# Substitutions in a minibinder against a type IV fimbriae assembly protein

The exposed edge of a β-strand poses a mixed chemical problem. Its backbone needs hydrogen-bond partners once water is displaced, while the side chains around it need complementary shapes. The site on this target, a type IV fimbriae assembly protein, offered such an edge flanked by loops. Every structure and binding outcome described here was computed, not measured.

Target sequence: MSAMNARQGILSLALKDKPALYSAYMPFVKGGGIFVPTPKRYMLGDEVFLLLTLPDSSERLPVAGKVIWTTPAGAQGNRAAGIGVQFPDGPEGEAVRNKIETLLAGLTTSDKPTHTM

Starting binder: QRVSDRKARRIIRLLKRKGKRGFRRLFKEFGDDFVVLQLLAQYFGLDDYYISREALKDIIFRHLFQ

Co-folded model of the target and the binder:
Amino acid sequence: MSAMNARQGILSLALKDKPALYSAYMPFVKGGGIFVPTPKRYMLGDEVFLLLTLPDSSERLPVAGKVIWTTPAGAQGNRAAGIGVQFPDGPEGEAVRNKIETLLAGLTTSDKPTHTM
Amino acid sequence: QRVSDRKARRIIRLLKRKGKRGFRRLFKEFGDDFVVLQLLAQYFGLDDYYISREALKDIIFRHLFQ
Repeated sequence: MSAMNARQGILSLALKDKPALYSAYMPFVKGGGIFVPTPKRYMLGDEVFLLLTLPDSSERLPVAGKVIWTTPAGAQGNRAAGIGVQFPDGPEGEAVRNKIETLLAGLTTSDKPTHTM
Repeated sequence: QRVSDRKARRIIRLLKRKGKRGFRRLFKEFGDDFVVLQLLAQYFGLDDYYISREALKDIIFRHLFQ
């Protein structure tokens, strides 16, 4: 196992509307983050590659991020199993975060449940 | 658990009294006290998740200071 492949598969997440985006977005994560439902197991700190589609466009945004949260199967409150992915530092991550926060501007005061918090 | 909740509330009162700078100093000084972080995670209902230490500290800070 001397050569490790950093790409262990590509995650895809298509968020079709603002409620779906609201449920997935993790504003409390430094730099922002997004929750990806998946049965696949990850460790905190794993680097992942995500193709993210936001509700305002069919464009697939590439996100090279890091796992900072896992929800295991059977978590309380019927929470979906999956991972939280922190957006990368720098202009790429900032652009994704800014697009999401613009789309959610009317929902910034909502207390409705999300996938995480 | 009621005992863990009482401990968590005492810690929260202490952290709130210390303020934002005191919160950061406490965790820096004690090297991310694992017992304190786990007690607070349980109090805030986060103990079913695996969360990185930095994300967990940010979550706790948000709960205490917005």

Target residues are always labelled as such below; all others belong to the binder. At the start, a binder loop lay along the strand, with Y50 and S52 making backbone hydrogen bonds to target T70 and I68. Y49 and I51 rested against target W69, while I59 and R62 in helix 4 met target F28. Each trial modified the current lead, the best design up to that point.

## Trial 1: L46P and D48L

In the loop, L46 grazed target W69, and D48 hydrogen-bonded to the backbone of target Q76. Predicted binding was far weaker, and the pair was dropped. No reliable bound arrangement emerged. Proline may have distorted the loop, and leucine's side chain cannot hydrogen-bond, but their effects were not separated.

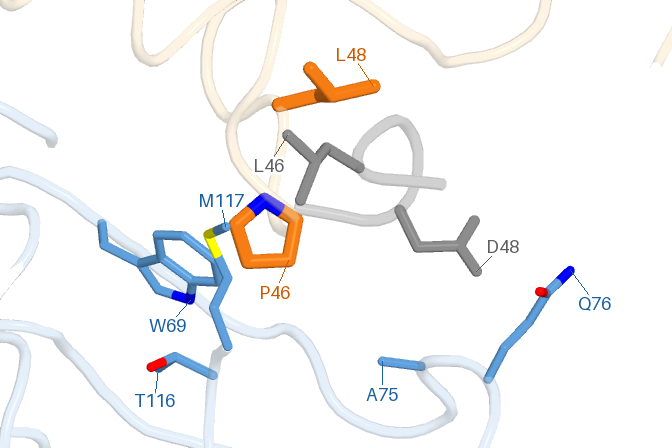
L46P and D48L overlaid on the earlier pose near target W69 and Q76, with old side chains gray, new ones orange and target residues blue. In every panel, a dashed line is a polar contact in that particular model; some don't hold up in repeat predictions, and the text doesn't count them.

## Trial 2: D48S, I51E and S52E

These loop residues touched target Q76, W69 and I68, respectively. The substitutions were predicted to weaken binding greatly and were discarded. The binder could not be placed with confidence, plausibly because two carboxylates would have to shed water against a hydrophobic surface.

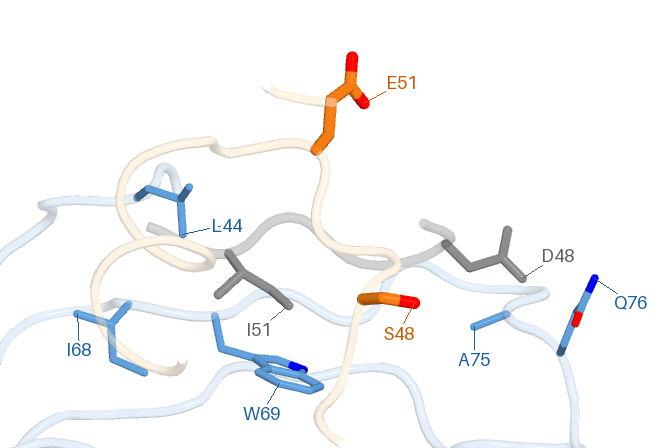
I51E and D48S overlaid on the earlier pose near target I68, W69 and Q76.

## Trial 3: R62Y

R62 in helix 4 lay against target F28. With this single substitution, predicted affinity rose, and the variant became the current lead. Y62 covered both target P27 and F28, and L46 settled against target W69. An aromatic ring probably suited the proline and phenylalanine rings better than a flexible, charged chain did.

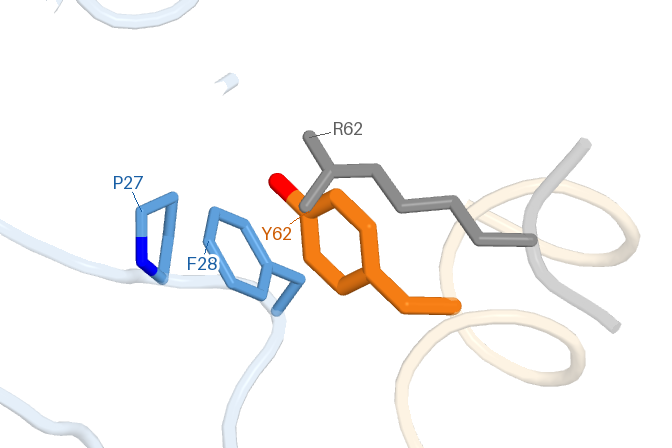
R62Y beside target P27 and F28.

## Trial 4: D33S and Y62R

Loop residue D33 had no lasting target contact, while Y62 covered target P27 and F28. The modelled interaction got weaker, so neither substitution was kept. Arginine touched both residues and even hydrogen-bonded to the backbone of target P27. Read with trial 3, this suggested that aromatic packing was worth more here than that bond.

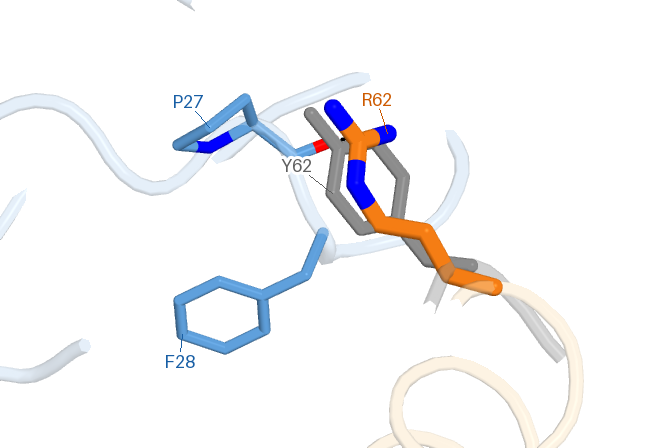
Y62R beside target P27 and F28.

## Trial 5: Y50Q and S52F

Both residues paired with the target strand, with Y50 also leaning on target P72 and S52 on target I68. The combination was predicted to be very harmful and was rejected. It yielded no dependable pose. Losing one ring, or crowding the strand with another, may have upset the pairing.

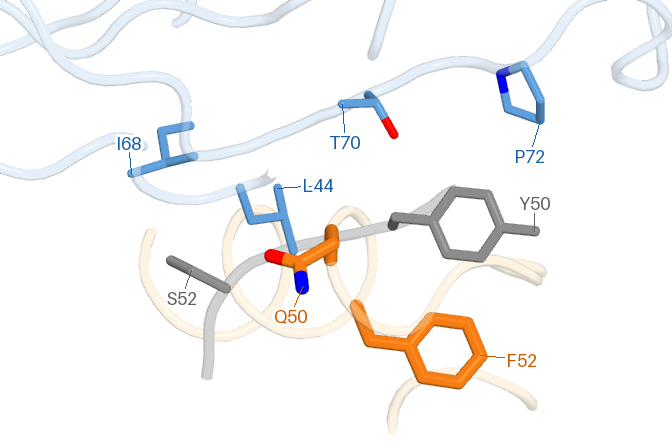
Y50Q and S52F overlaid on the earlier pose near target I68, T70 and P72.

## Trial 6: K7R and Y49I

K7 in helix 1 made no stable contact. Y49 rested on target W69 and T71 and hydrogen-bonded to target R79. Predicted binding was essentially unchanged, and the current lead stayed. I49 touched all three without the hydrogen bond, suggesting that the tyrosine hydroxyl was dispensable.

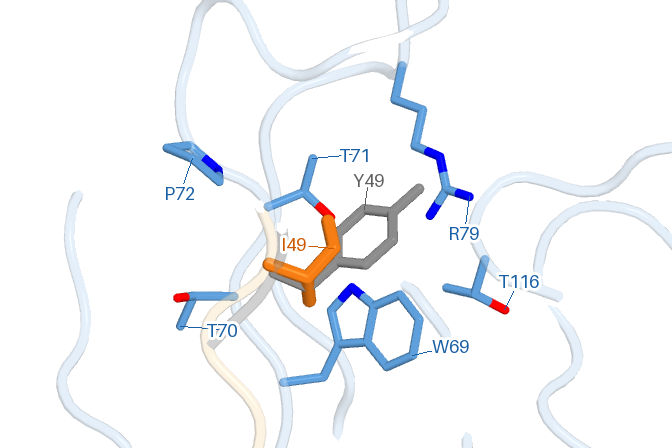
Y49I among target W69, T71 and R79.

## Trial 7: I51R and I59Y

I51 lay on target W69, and I59 sat among target F28, W69 and M117. Predicted affinity fell sharply, and both isoleucines were retained. The variant's placement was uncertain. A buried charge at 51 or excess bulk at 59 could each have disrupted this hydrophobic cluster.

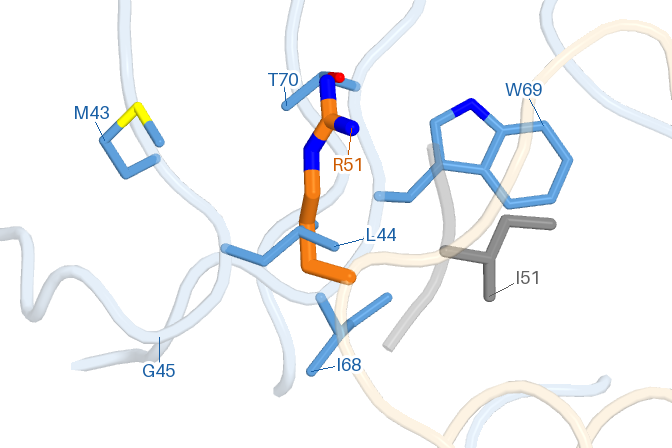
I51R overlaid on the earlier pose near target I68 and W69.

## Trial 8: Y49V and Y50V

The side chain of Y49 met target W69, T71 and R79, and that of Y50 met target P72. The valines were predicted to weaken binding and were not adopted. V49 no longer reached target R79, while V50 kept its backbone bond but touched target L44 instead of P72. Valine was probably too short at one or both positions.

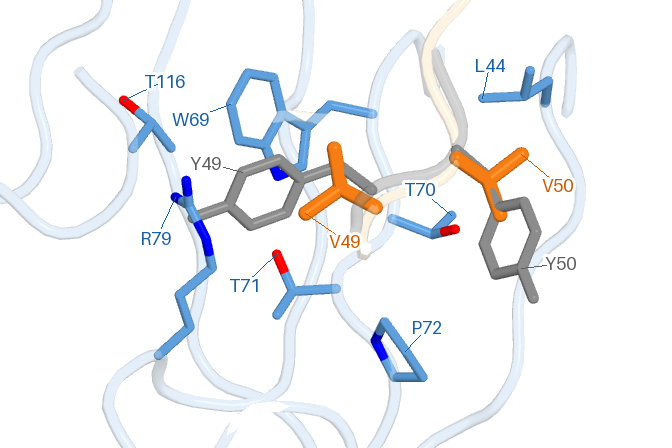
Y49V and Y50V near target L44, W69, P72 and R79.

## Trial 9: Y49G and Y50F

The same tyrosines spanned the surface from target W69 to P72. The modelled interaction got much weaker, and the variant was set aside. No trustworthy complex was obtained. Since phenylalanine preserves a ring, glycine's lost packing and added flexibility were the likelier cause, although this was not isolated.

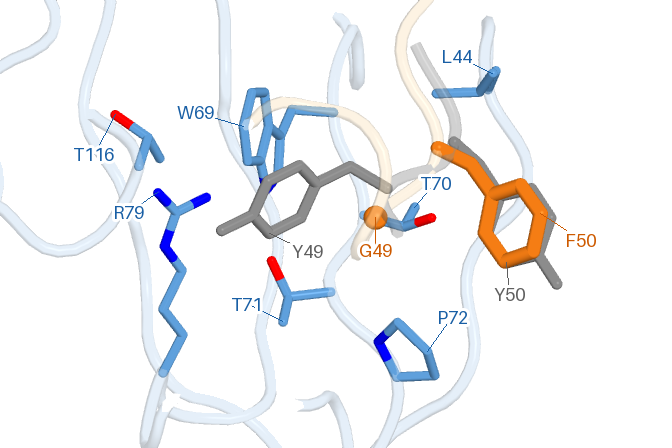
Y49G and Y50F near target W69, T71 and P72.

## Trial 10: L14R and S52T

L14 in helix 1 had no steady partner on the target, while S52 paired with target I68. Predicted binding was stronger, and both substitutions entered the current lead. T52 kept the backbone bond and also reached target L44. Its extra methyl group and preference for extended backbones may have helped, though L14R could have contributed.

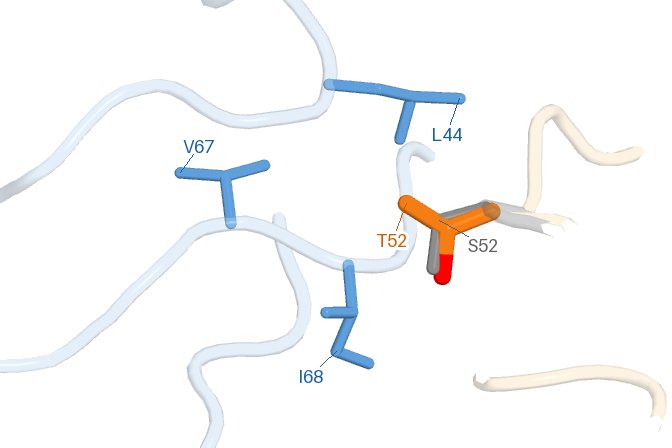
S52T beside target L44, V67 and I68.

## Trial 11: Y50N and D58Y

Y50 now bridged target L44 and P72, and D58 in helix 4 touched target K30. The pair was predicted to be harmful and was dropped. Y58 still met target K30. N50 added a hydrogen bond to target T70 but lost target P72, perhaps a poor exchange for ring packing.

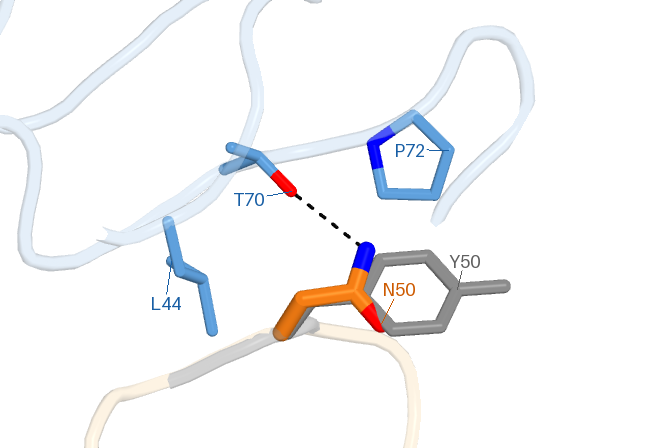
Y50N beside target L44, T70 and P72.

## Trial 12: Y50H and T52M

Both residues touched target L44, with Y50 also on target P72 and T52 on target I68. Predicted affinity fell, leaving the current lead in place. M52 kept threonine's partners, while H50 gained a hydrogen bond to target T70 and lost target P72. The same loss with valine and asparagine suggested that reaching this proline mattered.

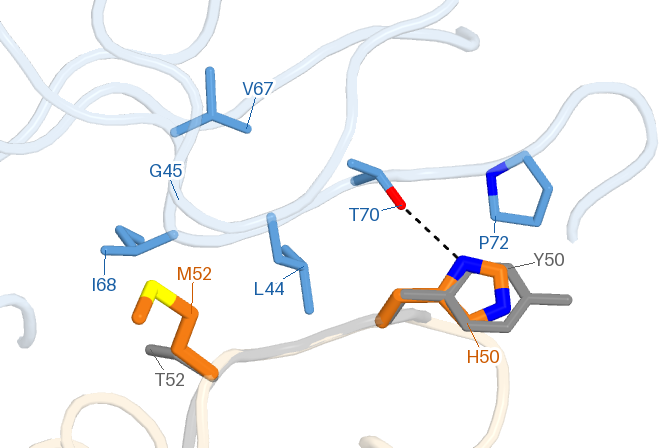
Y50H and T52M near target L44, I68, T70 and P72.

## Trial 13: F44Q and D58M

F44 in helix 3 only brushed target M117, and D58 lay against target K30. The substitutions were predicted to weaken binding severely and were rejected. No convincing pose remained. These modest contacts did not explain so large an effect, although F44 may have supported the binder's own fold.

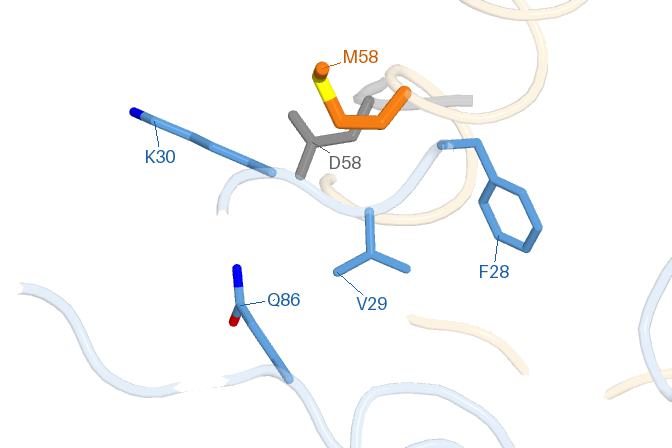
D58M near target F28 and K30.

## Trial 14: I51M and A55I

I51 contacted target W69, and A55 in helix 4 contacted target I68. Predicted binding was much weaker, so neither was carried forward. M51 stayed on target W69, and I55 additionally reached target F28 and V29. However, L46 lost target W69 and M117, and T52 lost target L44. Extra bulk may have levered the loop out of position.

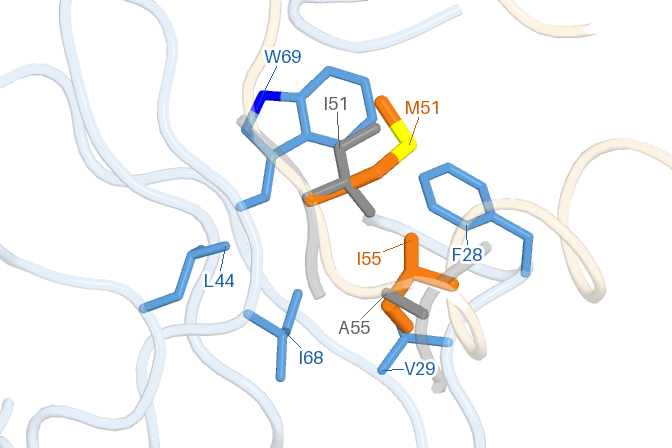
I51M and A55I among target F28, V29, I68 and W69.

## Trial 15: L46V and D58E

L46 rested on target W69 and M117, and D58 on target K30. Predicted affinity fell steeply, and the pair was discarded. Although both substitutions were conservative, the binder had no reliable placement. Valine's shorter reach was a possible cause, but glutamate could not be excluded.

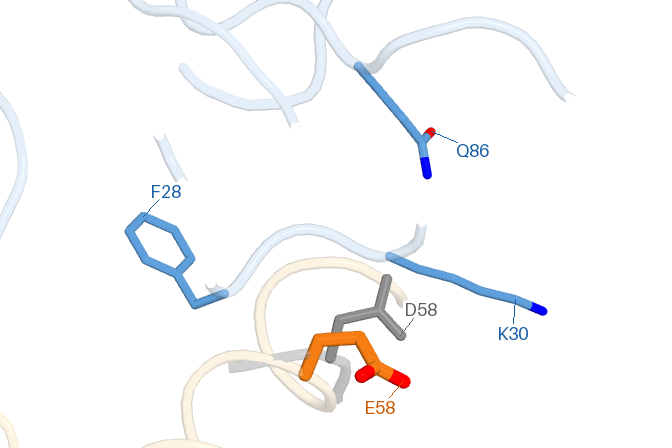
D58E near target F28, K30 and Q86.

## Trial 16: Y50N, A55D and Y62I

Y50 covered target L44 and P72, A55 touched target I68, and Y62 covered target P27 and F28. The trio was predicted to be highly harmful and was not kept. The bound arrangement was unresolved. Removing two rings and putting a charge beside target I68 could all have contributed.

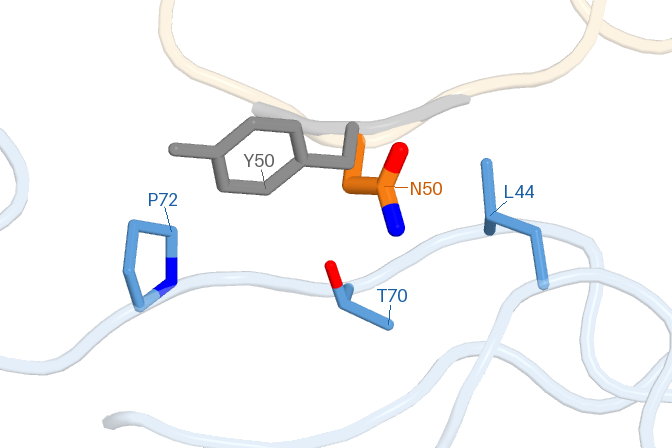
Y50N overlaid on the earlier pose near target L44, T70 and P72.

## Trial 17: Y49I and I59L

Y49 engaged target W69, T71 and R79, while I59 touched target F28 and M117. The modelled interaction got stronger, making this the current lead. Both new residues kept the hydrophobic contacts. Position 49 lost its hydrogen bond to target R79, but the G45 backbone supplied one. Trial 6 hinted that Y49I was neutral, so leucine may have fitted better at 59, though the surrounding sequence had changed since then.

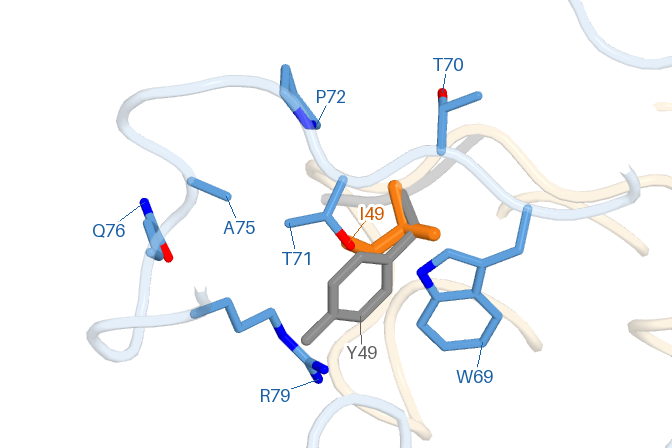
Y49I beside target W69, T71 and R79.

## Trial 18: V35E, D48G and K57E

V35 in helix 3 and K57 in helix 4 lacked persistent target contacts. D48 touched target A75 and Q76, hydrogen-bonding to the latter's backbone. The set was predicted to be helpful, and all three joined the current lead. G48 merely grazed target P72, and neither glutamate engaged the target, so contacts did not explain the gain. Glycine may have relaxed the loop, or the altered charge may have mattered.

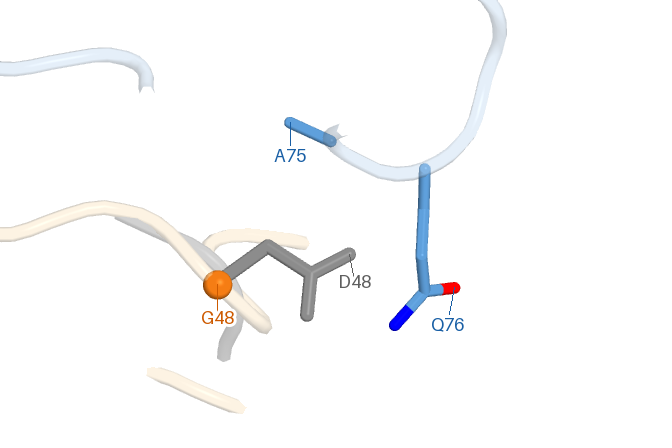
D48G near target A75 and Q76.

## Trial 19: F34P and R53K

Neither F34 in helix 3 nor R53 in helix 4 touched the target consistently. The pair was predicted to be harmless but offered no clear gain and was not adopted. The new residues also made no lasting contact, which probably explained the indifference.

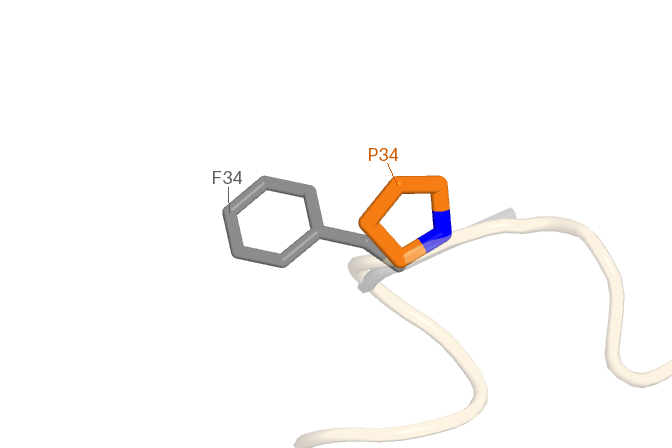
F34P, with no target residue close enough to draw.

## The final design

The best design came from trial 18 and carried L14R, V35E, D48G, Y49I, S52T, K57E, I59L and R62Y. Its predicted binding was far stronger than the starting binder's, and its interface was modelled with confidence.

Final binder: QRVSDRKARRIIRRLKRKGKRGFRRLFKEFGDDFEVLQLLAQYFGLDGIYITREALEDLIFYHLFQ

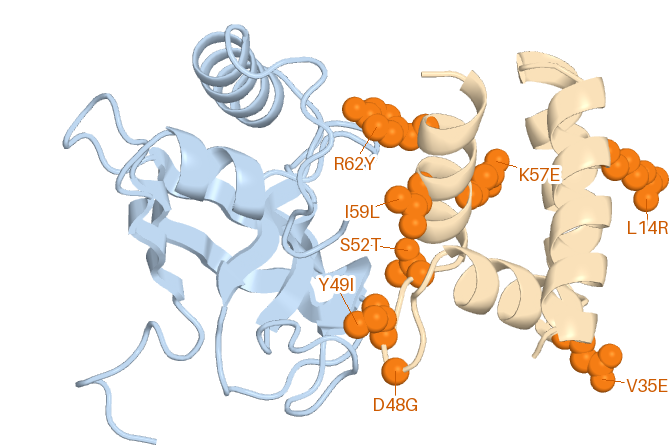
The final complex, with the target pale blue, the binder pale orange and substituted side chains as orange spheres.

## What this target wants from a binder

The predictions favored a loop whose backbone at 50 and 52 paired with target T70 and I68, surrounded by closely fitted nonpolar groups. Tyrosine at 50 reached target L44 and P72, and compact threonine suited 52. L46, I49 and I51 covered target W69, with tyrosine also acceptable at 49. In helix 4, the favored pattern was a small residue at 55, an aliphatic one at 59 against target F28 and M117, and an aromatic ring at 62 over target P27 and F28. Only that last preference was tested by a lone substitution.

The predictions disfavored variants with charge at 51, 52 or 55, extra bulk at 52, 55 or 59, or shortened side chains at 46, 49 and 50. Variants replacing F44 or D58 also fared poorly, for unclear reasons. An added hydrogen bond or contact did not ensure stronger predicted binding when existing packing was lost.